Side-chain swaps in an antibody against a DUF6455 protein

The target was a DUF6455 domain-containing protein from Roseobacteraceae.

Target sequence: MKLFKKIDEHSNLMGTMSDKVGVDWSEVLAEHPDMAQKYRTAVMTCTHCKDVGECKGWLAENTEAPEAPDYCLNKDLLGKLAKG

Starting antibody Fv, with its heavy chain (HC) and light chain (LC) each numbered sequentially: VH: QVQLVESGGGVVRPGRSLRLSCAASGFTSKMIESNWVRQAPGKGLEWVAYIFYGGKLKYYRDSVKGRFTISRDDSKNTLYLQMNSLRTEDTAVYYCARLFFFIRGESGELAFTYVWGLGTTVTVSS VL: DIVMTQSPLSLSVTPGEPASISCRSSQSLVNDDGYNNLDWYLQKPGHSPQLLIYLASNRYSGVPDRFSGSGSGTEYTLKISRVEAEDVGVYYCMQNAQTVPTFGQGTKLEIK

Co-folded model of the target and the binder:
């Protein structure tokens, strides 16, 4: 997959995963504009994921969750943001 | 090839409105922080407005707050700037731009969605 | 907003000679990810701005190696080792450390 297509796909996957675990990036960035580069990095981290099919299935099945699945490369970041 | 194309510029009197559009061609990424940047004749680049993915988070330079509205239509891959109550100091070339890099972690691989439009000219004069 | 201050605002250079442009920010451009979130643009006469340097020191694809960037924190420098006629234009630094980007005033480079 070309990198631009990966960024498009994974920005949507990362955004949806964030929402499911209670992280609203619009609110995070409104309060902490200096986290903008963390958002950009989180999208790129997601492009390294080897479990895209499993991720898509999980997102379709879950309306919300207390934490991201163990295979999610952004799990630790999202966990910190959801708590704080 | 990747290109941003602005339209909707023109010559108007003060107090009037214009709506600028920015259409993307050659790529399909919708998850881009997007900006309007302007340049008055003979002057430097000046950031005008910012919109985040999802459309909820928006910022404006102080001199345009309350008069300009940035928006996006992701189904059309199009960015808009509604400019109301135009003033002579709003005279400029208006660019839409994607100004931020995505960097691939440890490798430093750079993902480029980095592009400026060609610009559209807004002239506000009596 | 982070204020970006360039100097000089204008310079006139003999072809083949070096040029140096500085950019200072009102606060650090280093986030906790460690990047220096500072880019350099060149706007040639009649054209849209073009990226030269990203993240303070990385040349964009196709940019000649006579262009180099350095600096960290609040102070950054763009250098041209040997100015050529095609380098004429206005140079801008821009910060992207936050959601809202801001630009320096621009440095107009002319050939003597």
């Amino acid at each position: 997959m070309k990198l631009f297509k990966k960024i498009d796909e994974h920005s949507n996957l990362m955004g949806t995963m964030s929402d499911k675990v209670g992280v609203d990036w619009s609110e995070v960035l409104a309060e902490h504009p200096d986290m903008a580069q963390k958002y950009r990095t989180a999208v790129m981290t997601c492009t390294h994921c080897k479990d895209v099919g499993e991720c898509k299935g999980w997102l379709a099945e879950n309306t919300e969750a207390p934490e991201a699945p163990d295979y999610c490369l952004n799990k630790d970041l999202l966990g910190k943001l959801a708590k704080g | 090839q990747v290109q941003l194309v602005e339209s909707g510029g023109g010559v108007v009197r003060p107090g009037r409105s214009l709506r600028l559009s920015c259409a993307a061609s050659g790529f399909t990424s919708k998850m881009i922080e997007s900006n309007w940047v302007r340049q008055a004749p003979g002057k430097g680049l000046e950031w005008v407005a910012y919109i985040f993915y999802g459309g909820k988070l928006k910022y404006y330079r102080d001199s345009v707050k309350g008069r300009f509205t940035i928006s996006r239509d992701d189904s059309k891959n199009t960015l808009y700037l509604q400019m109301n109550s135009l003033r002579t100091e709003d005279t400029a070339v208006y660019y839409c731009a994607r100004l931020f890099f995505f960097i691939r972690g440890e490798s430093g691989e750079l993902a480029f969605t980095y592009v400026w439009g060609l610009g559209t000219t807004v002239t506000v004069s009596s | 907003d982070i204020v970006m201050t360039q100097s000089p605002l204008s310079l006139s250079v003999t072809p083949g000679e070096p040029a140096s442009i500085s950019c200072r920010s009102s606060q650090s451009l280093v986030n906790d990810d460690g990047y220096n979130n500072l880019d350099w643009y060149l706007q040639k006469p009649g054209h849209s701005p073009q990226l030269l340097i990203y993240l303070a020191s990385n040349r964009y694809s196709g940019v000649p190696d006579r262009f180099s960037g350095s600096g960290s924190g609040t102070e950054y420098t763009l250098k041209i080792s040997r100015v050529e006629a095609e380098d004429v234009g206005v140079y801008y630094c821009m910060q992207n450390a936050q959601t809202v980007p801001t630009f320096g005033q621009g440095t107009k480079l002319e050939i003597k």

All structures and changes in binding described here were predicted by computer rather than measured.

The first mutant swapped LC aspartate 32 to glutamate in CDR-L1, and its predicted affinity held steady. The longer side chain kept the salt bridge to target Lys38 and also rested against that lysine, while LC Thr99 gained a backbone hydrogen bond with target Pro33. These additions brought no clear benefit, so the starting design remained the best design so far.

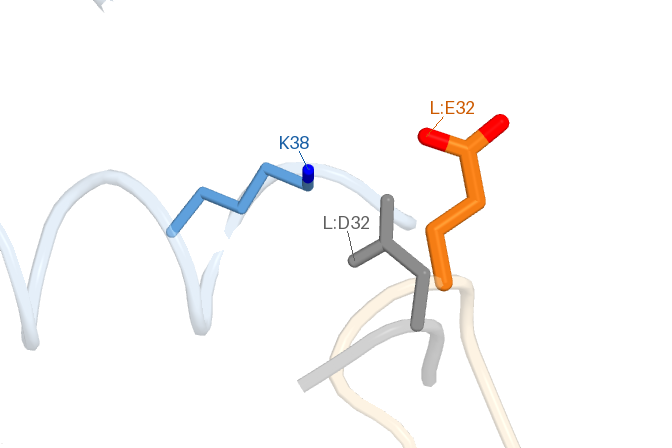
LC aspartate 32 to glutamate beside target Lys38, with the old side chain gray, the new one orange and the target blue. The close-ups each come from a single predicted structure, whose polar contacts are dashed; some don't hold up in repeat predictions, and the text doesn't count them.

Predicted binding by the HC phenylalanine 102 to valine mutant, in CDR-H3, resembled that of the best design so far. The ring had covered target Ile7, Arg40, Val43 and Met44, whereas valine found no lasting partner. Neighboring HC Phe101 picked up target Phe4 and Ile7, which may have compensated. The swap was not kept.

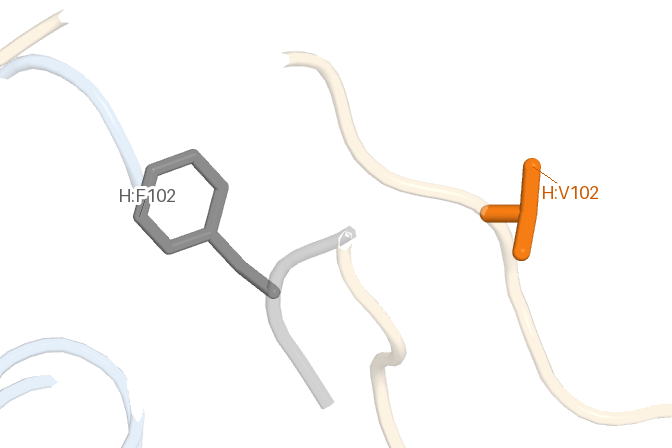
HC phenylalanine 102 to valine, with the old binder overlaid on the new pose.

When it came to LC aspartate 32 to tyrosine, modelled binding stayed about where it was. Tyrosine lay against target Lys38 but could not form the salt bridge, suggesting that this charge pair was dispensable. Aspartate stayed.

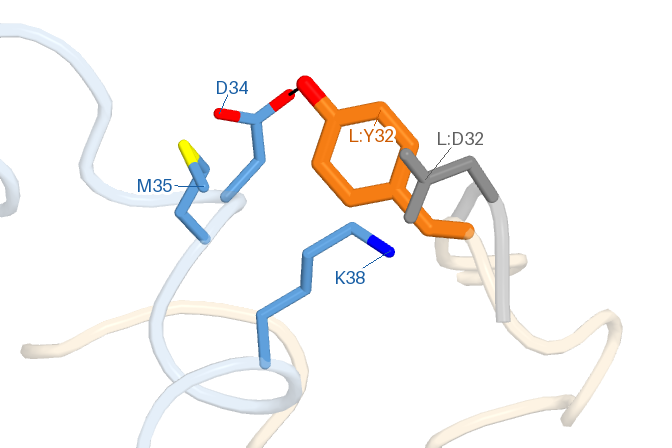
LC aspartate 32 to tyrosine, with target Asp34, Met35 and Lys38.

For HC phenylalanine 52 to leucine, in CDR-H2, the computed verdict was unfavorable. Phenylalanine had nestled against target Trp25, Ser26, Leu29 and Tyr39, but leucine met only target Ala36, and the antibody sat differently. Although both residues are hydrophobic, the broad, flat ring probably helped set the pose, and it was retained.

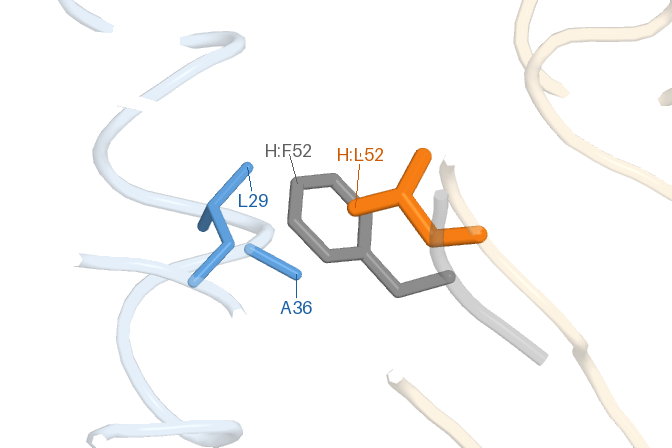
HC phenylalanine 52 to leucine, with target Leu29 and Ala36.

The HC leucine 57 to asparagine mutant, also in CDR-H2, behaved as a severely compromised binder in the prediction and was discarded. Leucine had spanned target Ser26, Leu29 and Ala30. Asparagine reached only Ser26, hydrogen bonding to its backbone, and LC Thr99 also lost hold of target Leu29. New polar contacts apparently could not replace the hydrophobic cover over this patch.

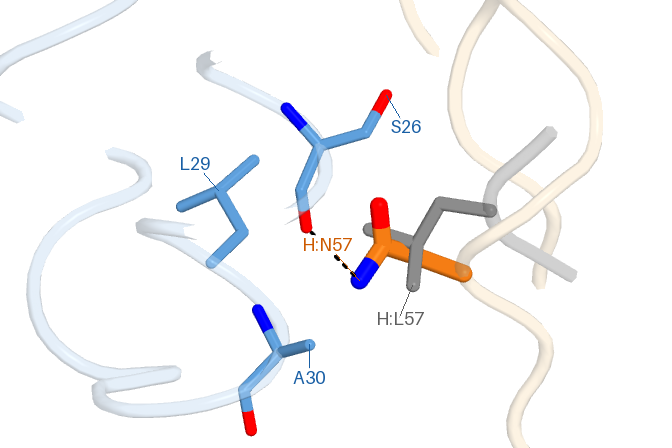
HC leucine 57 to asparagine, with target Ser26, Leu29 and Ala30.

The predicted binding call for HC arginine 104 to glutamine, in CDR-H3, was essentially no change. Arginine had touched target Met44 and hydrogen bonded to target His48, but sat near the like charge of target Lys6. Glutamine leaned on target Leu3 instead. Relief from repulsion may have balanced the lost contacts, and the swap was left behind.

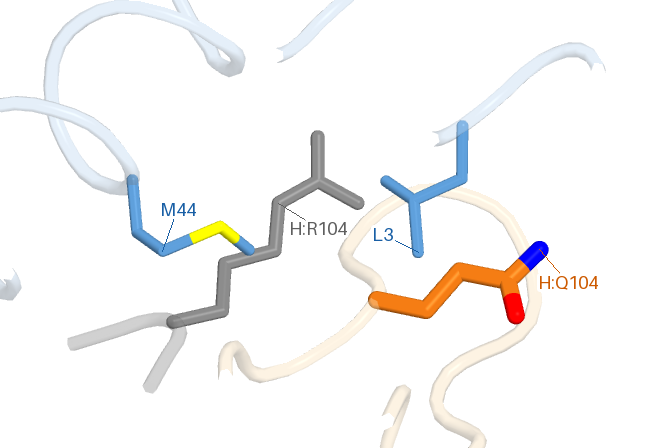
HC arginine 104 to glutamine, with target Leu3 and Met44.

For the LC glutamine 98 to isoleucine mutant, in CDR-L3, computed affinity held level. Isoleucine preserved the contact with target Pro33 and added target Asp34, while the backbone hydrogen bond to target Arg40 disappeared. The position seemed not to require a polar side chain, though glutamine remained.

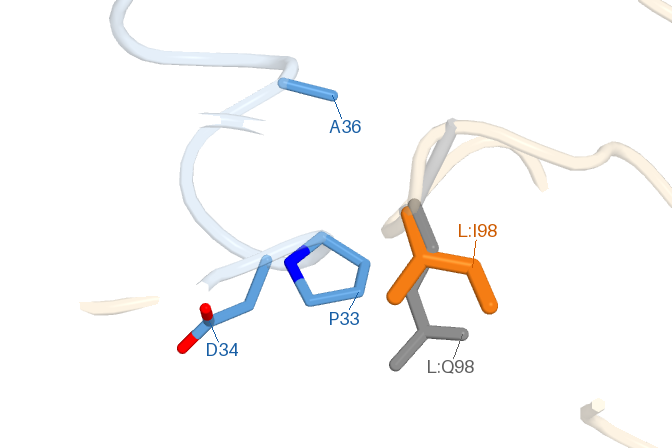
LC glutamine 98 to isoleucine, with target Pro33, Asp34 and Ala36.

Modelled binding by the HC tyrosine 114 to phenylalanine mutant, in CDR-H3, surpassed that of the best design so far, and the swap was carried forward. Tyrosine had made no stable contact, and phenylalanine only grazed target Arg40. The larger changes lay in CDR-H1: HC Ser29 moved from target Asp8 to Phe4, HC Lys30 met target Asp8, and HC Ile32 met target Tyr39, while HC Met31 left target Ser11 and Asn12. Removing the hydroxyl therefore probably acted indirectly, by letting the loops settle differently.

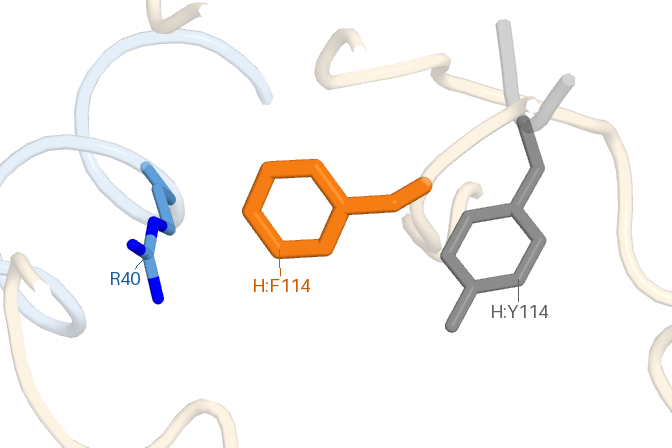
HC tyrosine 114 to phenylalanine, with target Arg40.

With LC alanine 97 to leucine, in CDR-L3, expected binding stayed near that of the new best design. Alanine had skimmed target Pro33, Asp34 and Gln37, and leucine extended this light touch to target Ala36 and Arg40. The extra bulk seemed to fit without packing snugly, and it was not adopted.

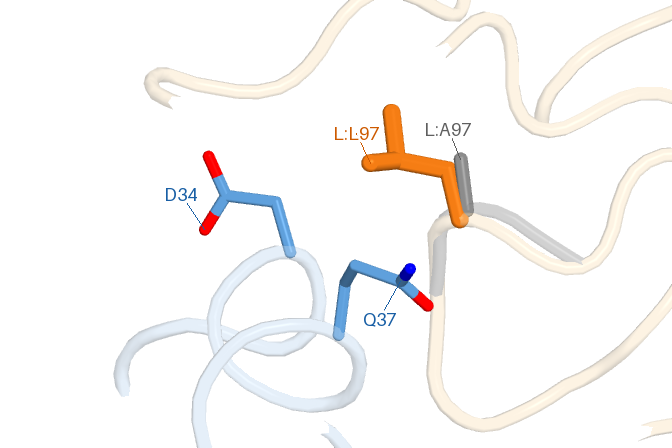
LC alanine 97 to leucine, with target Asp34 and Gln37.

On LC threonine 99 to tryptophan, in the same loop, the predicted verdict was strongly unfavorable. Threonine had rested on target Leu29 and shared a backbone-to-backbone hydrogen bond with target Pro33. Tryptophan lost both and lay against target Pro33 and Ala36, while CDR-H1 lost contacts with target Phe4 and Asp8. The large indole probably prevented a close approach, so threonine stayed.

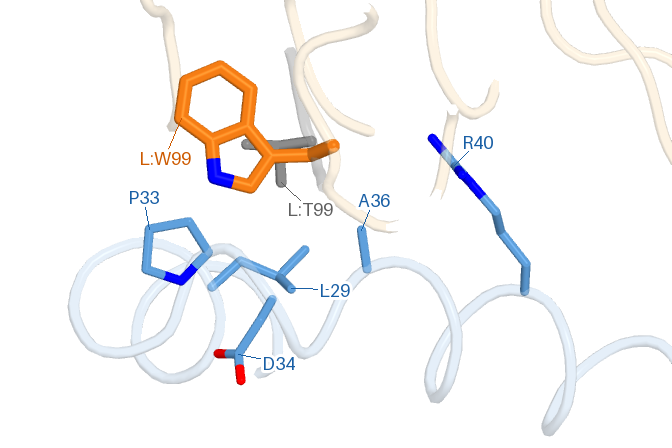
LC threonine 99 to tryptophan, with target Leu29, Pro33, Asp34, Ala36 and Arg40.

The HC isoleucine 32 to leucine mutant, in CDR-H1, behaved as an improved binder in the model and became the best design so far. The side chain traded target Tyr39 for Ser11, and HC Lys30 gained a hydrogen bond to target Asn12 as HC Tyr53 lost its own. HC Val2 and Phe100 also left target Phe4. Moving the side chain's branch away from the backbone may have seated the loop better along the target helix.

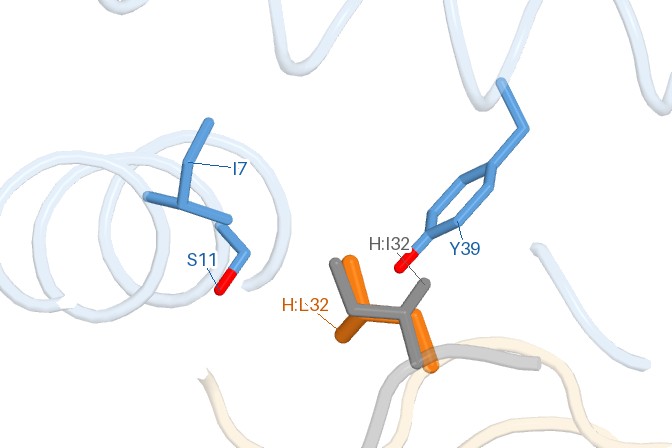
HC isoleucine 32 to leucine, with target Ile7, Ser11 and Tyr39.

The computed binding call for LC glutamine 98 to aspartate was a large loss, and the swap was dropped. Aspartate kept the backbone hydrogen bond to target Arg40 but no longer lay against target Pro33, and CDR-H1 lost contacts with target Phe4, Ser11 and Asn12. Since isoleucine had been tolerated, the likely trouble was the missing packing or a negative charge near target Asp34.

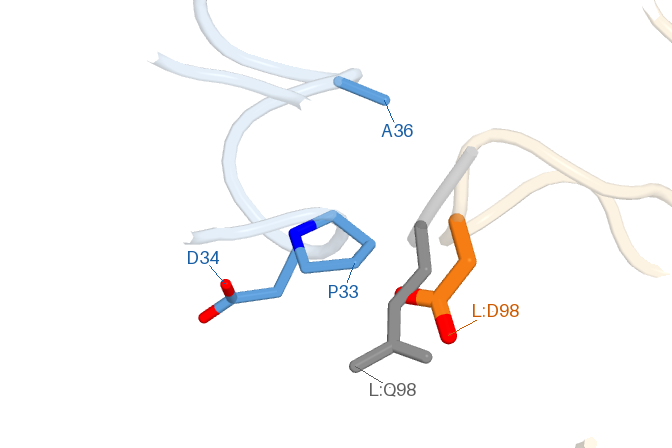
LC glutamine 98 to aspartate, with target Pro33, Asp34 and Ala36.

For the LC aspartate 32 to proline mutant, predicted affinity was about unchanged. Like tyrosine, proline gave up the salt bridge while still touching target Lys38, again implying that the charge mattered little. The swap was not kept.

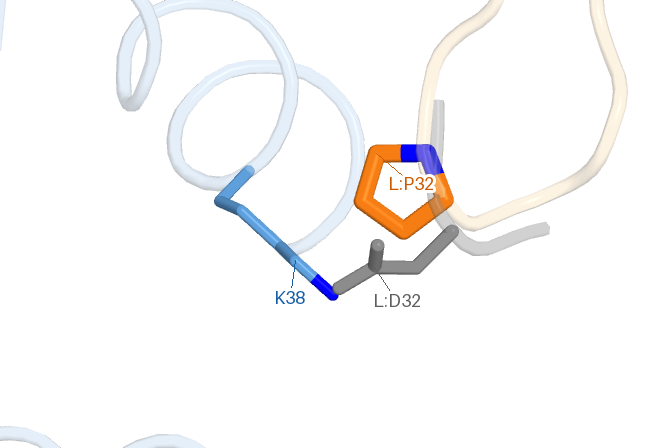
LC aspartate 32 to proline, with target Lys38.

Expected binding by the HC glutamate 33 to lysine mutant, in CDR-H1, trailed far behind that of the best design so far. Glutamate had formed a salt bridge with target Arg40, and with lysine the antibody could not be placed reliably. Repulsion between positive charges was a plausible cause, although there were no dependable new contacts to inspect. Glutamate was retained.

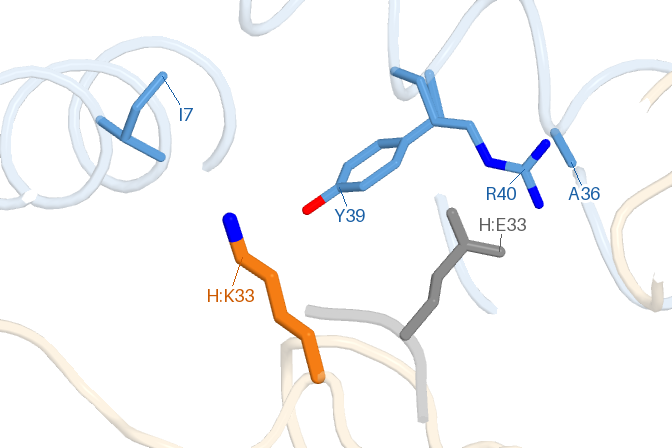
HC glutamate 33 to lysine, with target Ile7, Ala36, Tyr39 and Arg40.

When it came to LC threonine 99 to valine, modelled binding hardly moved. Valine preserved the contacts with target Leu29 and Pro33, including the backbone hydrogen bond, and added target Ala36. Set beside the tryptophan result, this suggested that compact shape mattered more than the hydroxyl. Threonine remained.

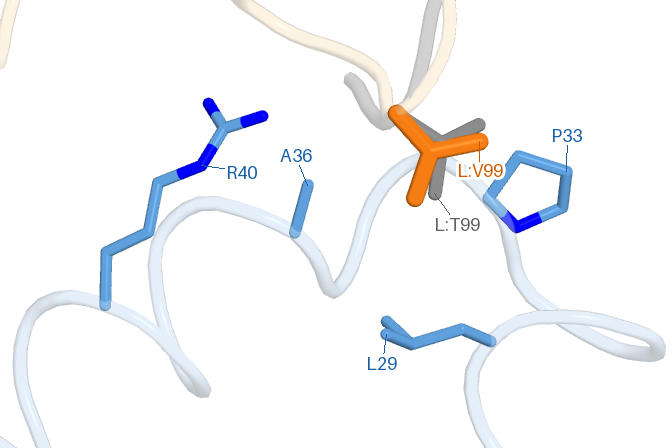
LC threonine 99 to valine, with target Leu29, Pro33, Ala36 and Arg40.

For LC asparagine 31 to arginine, in CDR-L1, the predicted verdict was neutral. Arginine kept the contact with target Gln37 and added a salt bridge to target Asp34. Surface charge pairs often barely repay the cost of shedding water, which may have applied here. The swap was set aside.

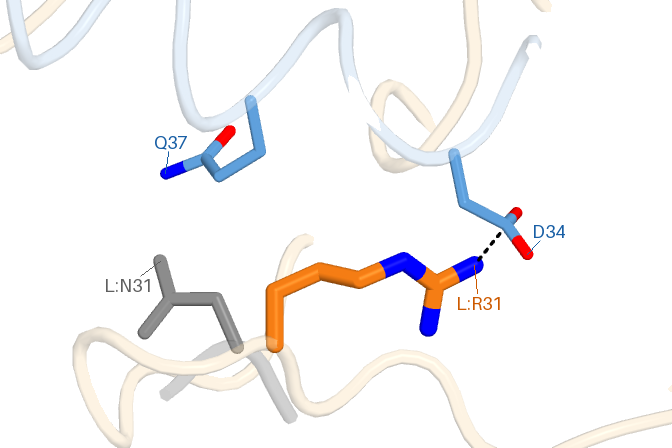
LC asparagine 31 to arginine, with target Asp34 and Gln37.

The HC phenylalanine 102 to glutamate mutant was predicted to be a compromised binder and was rejected. By now the phenylalanine only brushed target Leu3, and glutamate made no persistent contact, yet CDR-H1 lost contacts with target Phe4, Ser11 and Asn12. Valine had been tolerated, albeit in the starting design, so a charge beside this hydrophobic region was a likelier cause than removal of the ring.

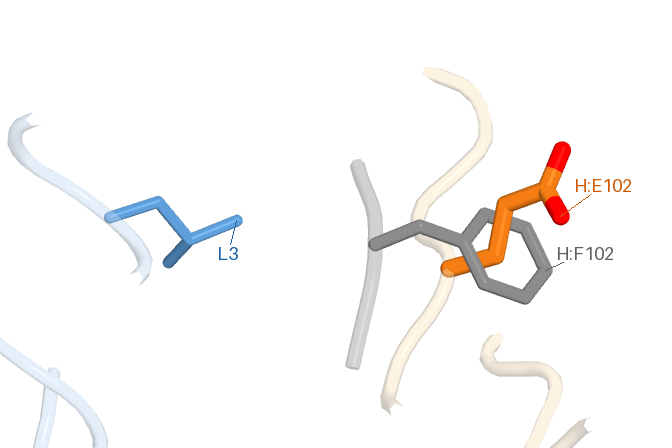
HC phenylalanine 102 to glutamate, with target Leu3.

The modelled binding call for HC tyrosine 53 to tryptophan, in CDR-H2, was a loss, so tyrosine stayed. Both rings made only glancing contact with target Ser26 and Tyr39, and tryptophan no longer reached target Asn12. These small differences did not explain the decline.

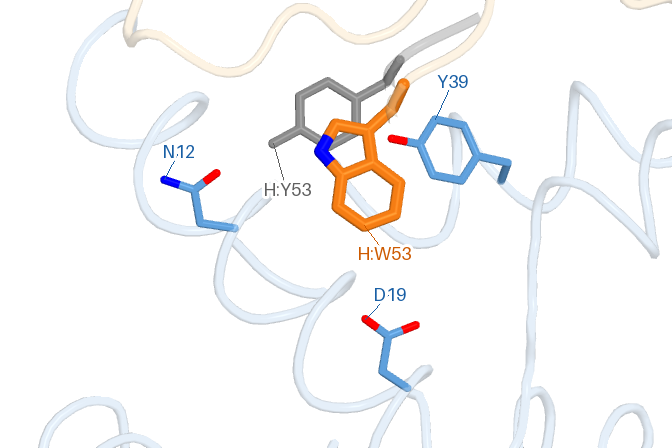
HC tyrosine 53 to tryptophan, with target Asn12, Asp19 and Tyr39.

The best design overall combined HC tyrosine 114 to phenylalanine with HC isoleucine 32 to leucine. It was predicted to bind far better than the start, with a confidently modelled interface.

Final sequence: VH: QVQLVESGGGVVRPGRSLRLSCAASGFTSKMLESNWVRQAPGKGLEWVAYIFYGGKLKYYRDSVKGRFTISRDDSKNTLYLQMNSLRTEDTAVYYCARLFFFIRGESGELAFTFVWGLGTTVTVSS VL: DIVMTQSPLSLSVTPGEPASISCRSSQSLVNDDGYNNLDWYLQKPGHSPQLLIYLASNRYSGVPDRFSGSGSGTEYTLKISRVEAEDVGVYYCMQNAQTVPTFGQGTKLEIK

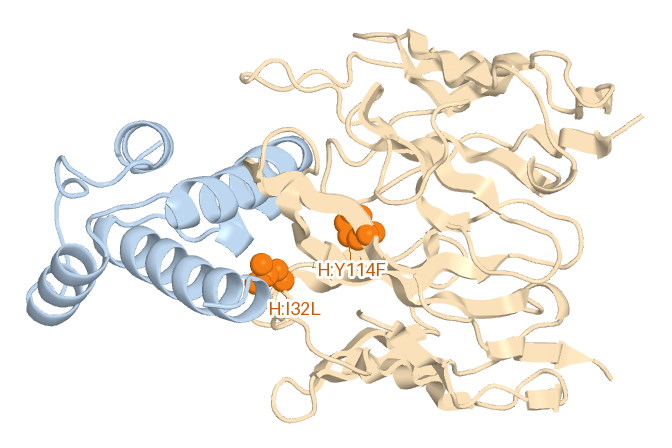
The final complex, with the target pale blue, the antibody pale orange and the swapped side chains as orange spheres.

Overall, the predictions favored hydrophobic cover on the target's helices and an acidic partner, HC Glu33, for target Arg40. They favored an aromatic ring at HC 52 and a nonpolar side chain at HC 57, both around target Leu29. Beside target Pro33, they preferred an uncharged residue at LC 98 and a compact one, threonine or valine, at LC 99. In the final model, HC Phe101 and Leu110 covered the patch around target Met44, though neither was varied. Phenylalanine at HC 114 and leucine at HC 32 appeared to help by settling CDR-H1 along the target helix bearing Phe4, Asp8 and Asn12.

The predictions argued against a positive charge at HC 33, acids at LC 98 or HC 102, tryptophan at LC 99 or HC 53, leucine at HC 52 and a short polar residue at HC 57. They were largely indifferent to salt bridges with target Asp34 and Lys38, so an added contact was not in itself a sign of better predicted binding.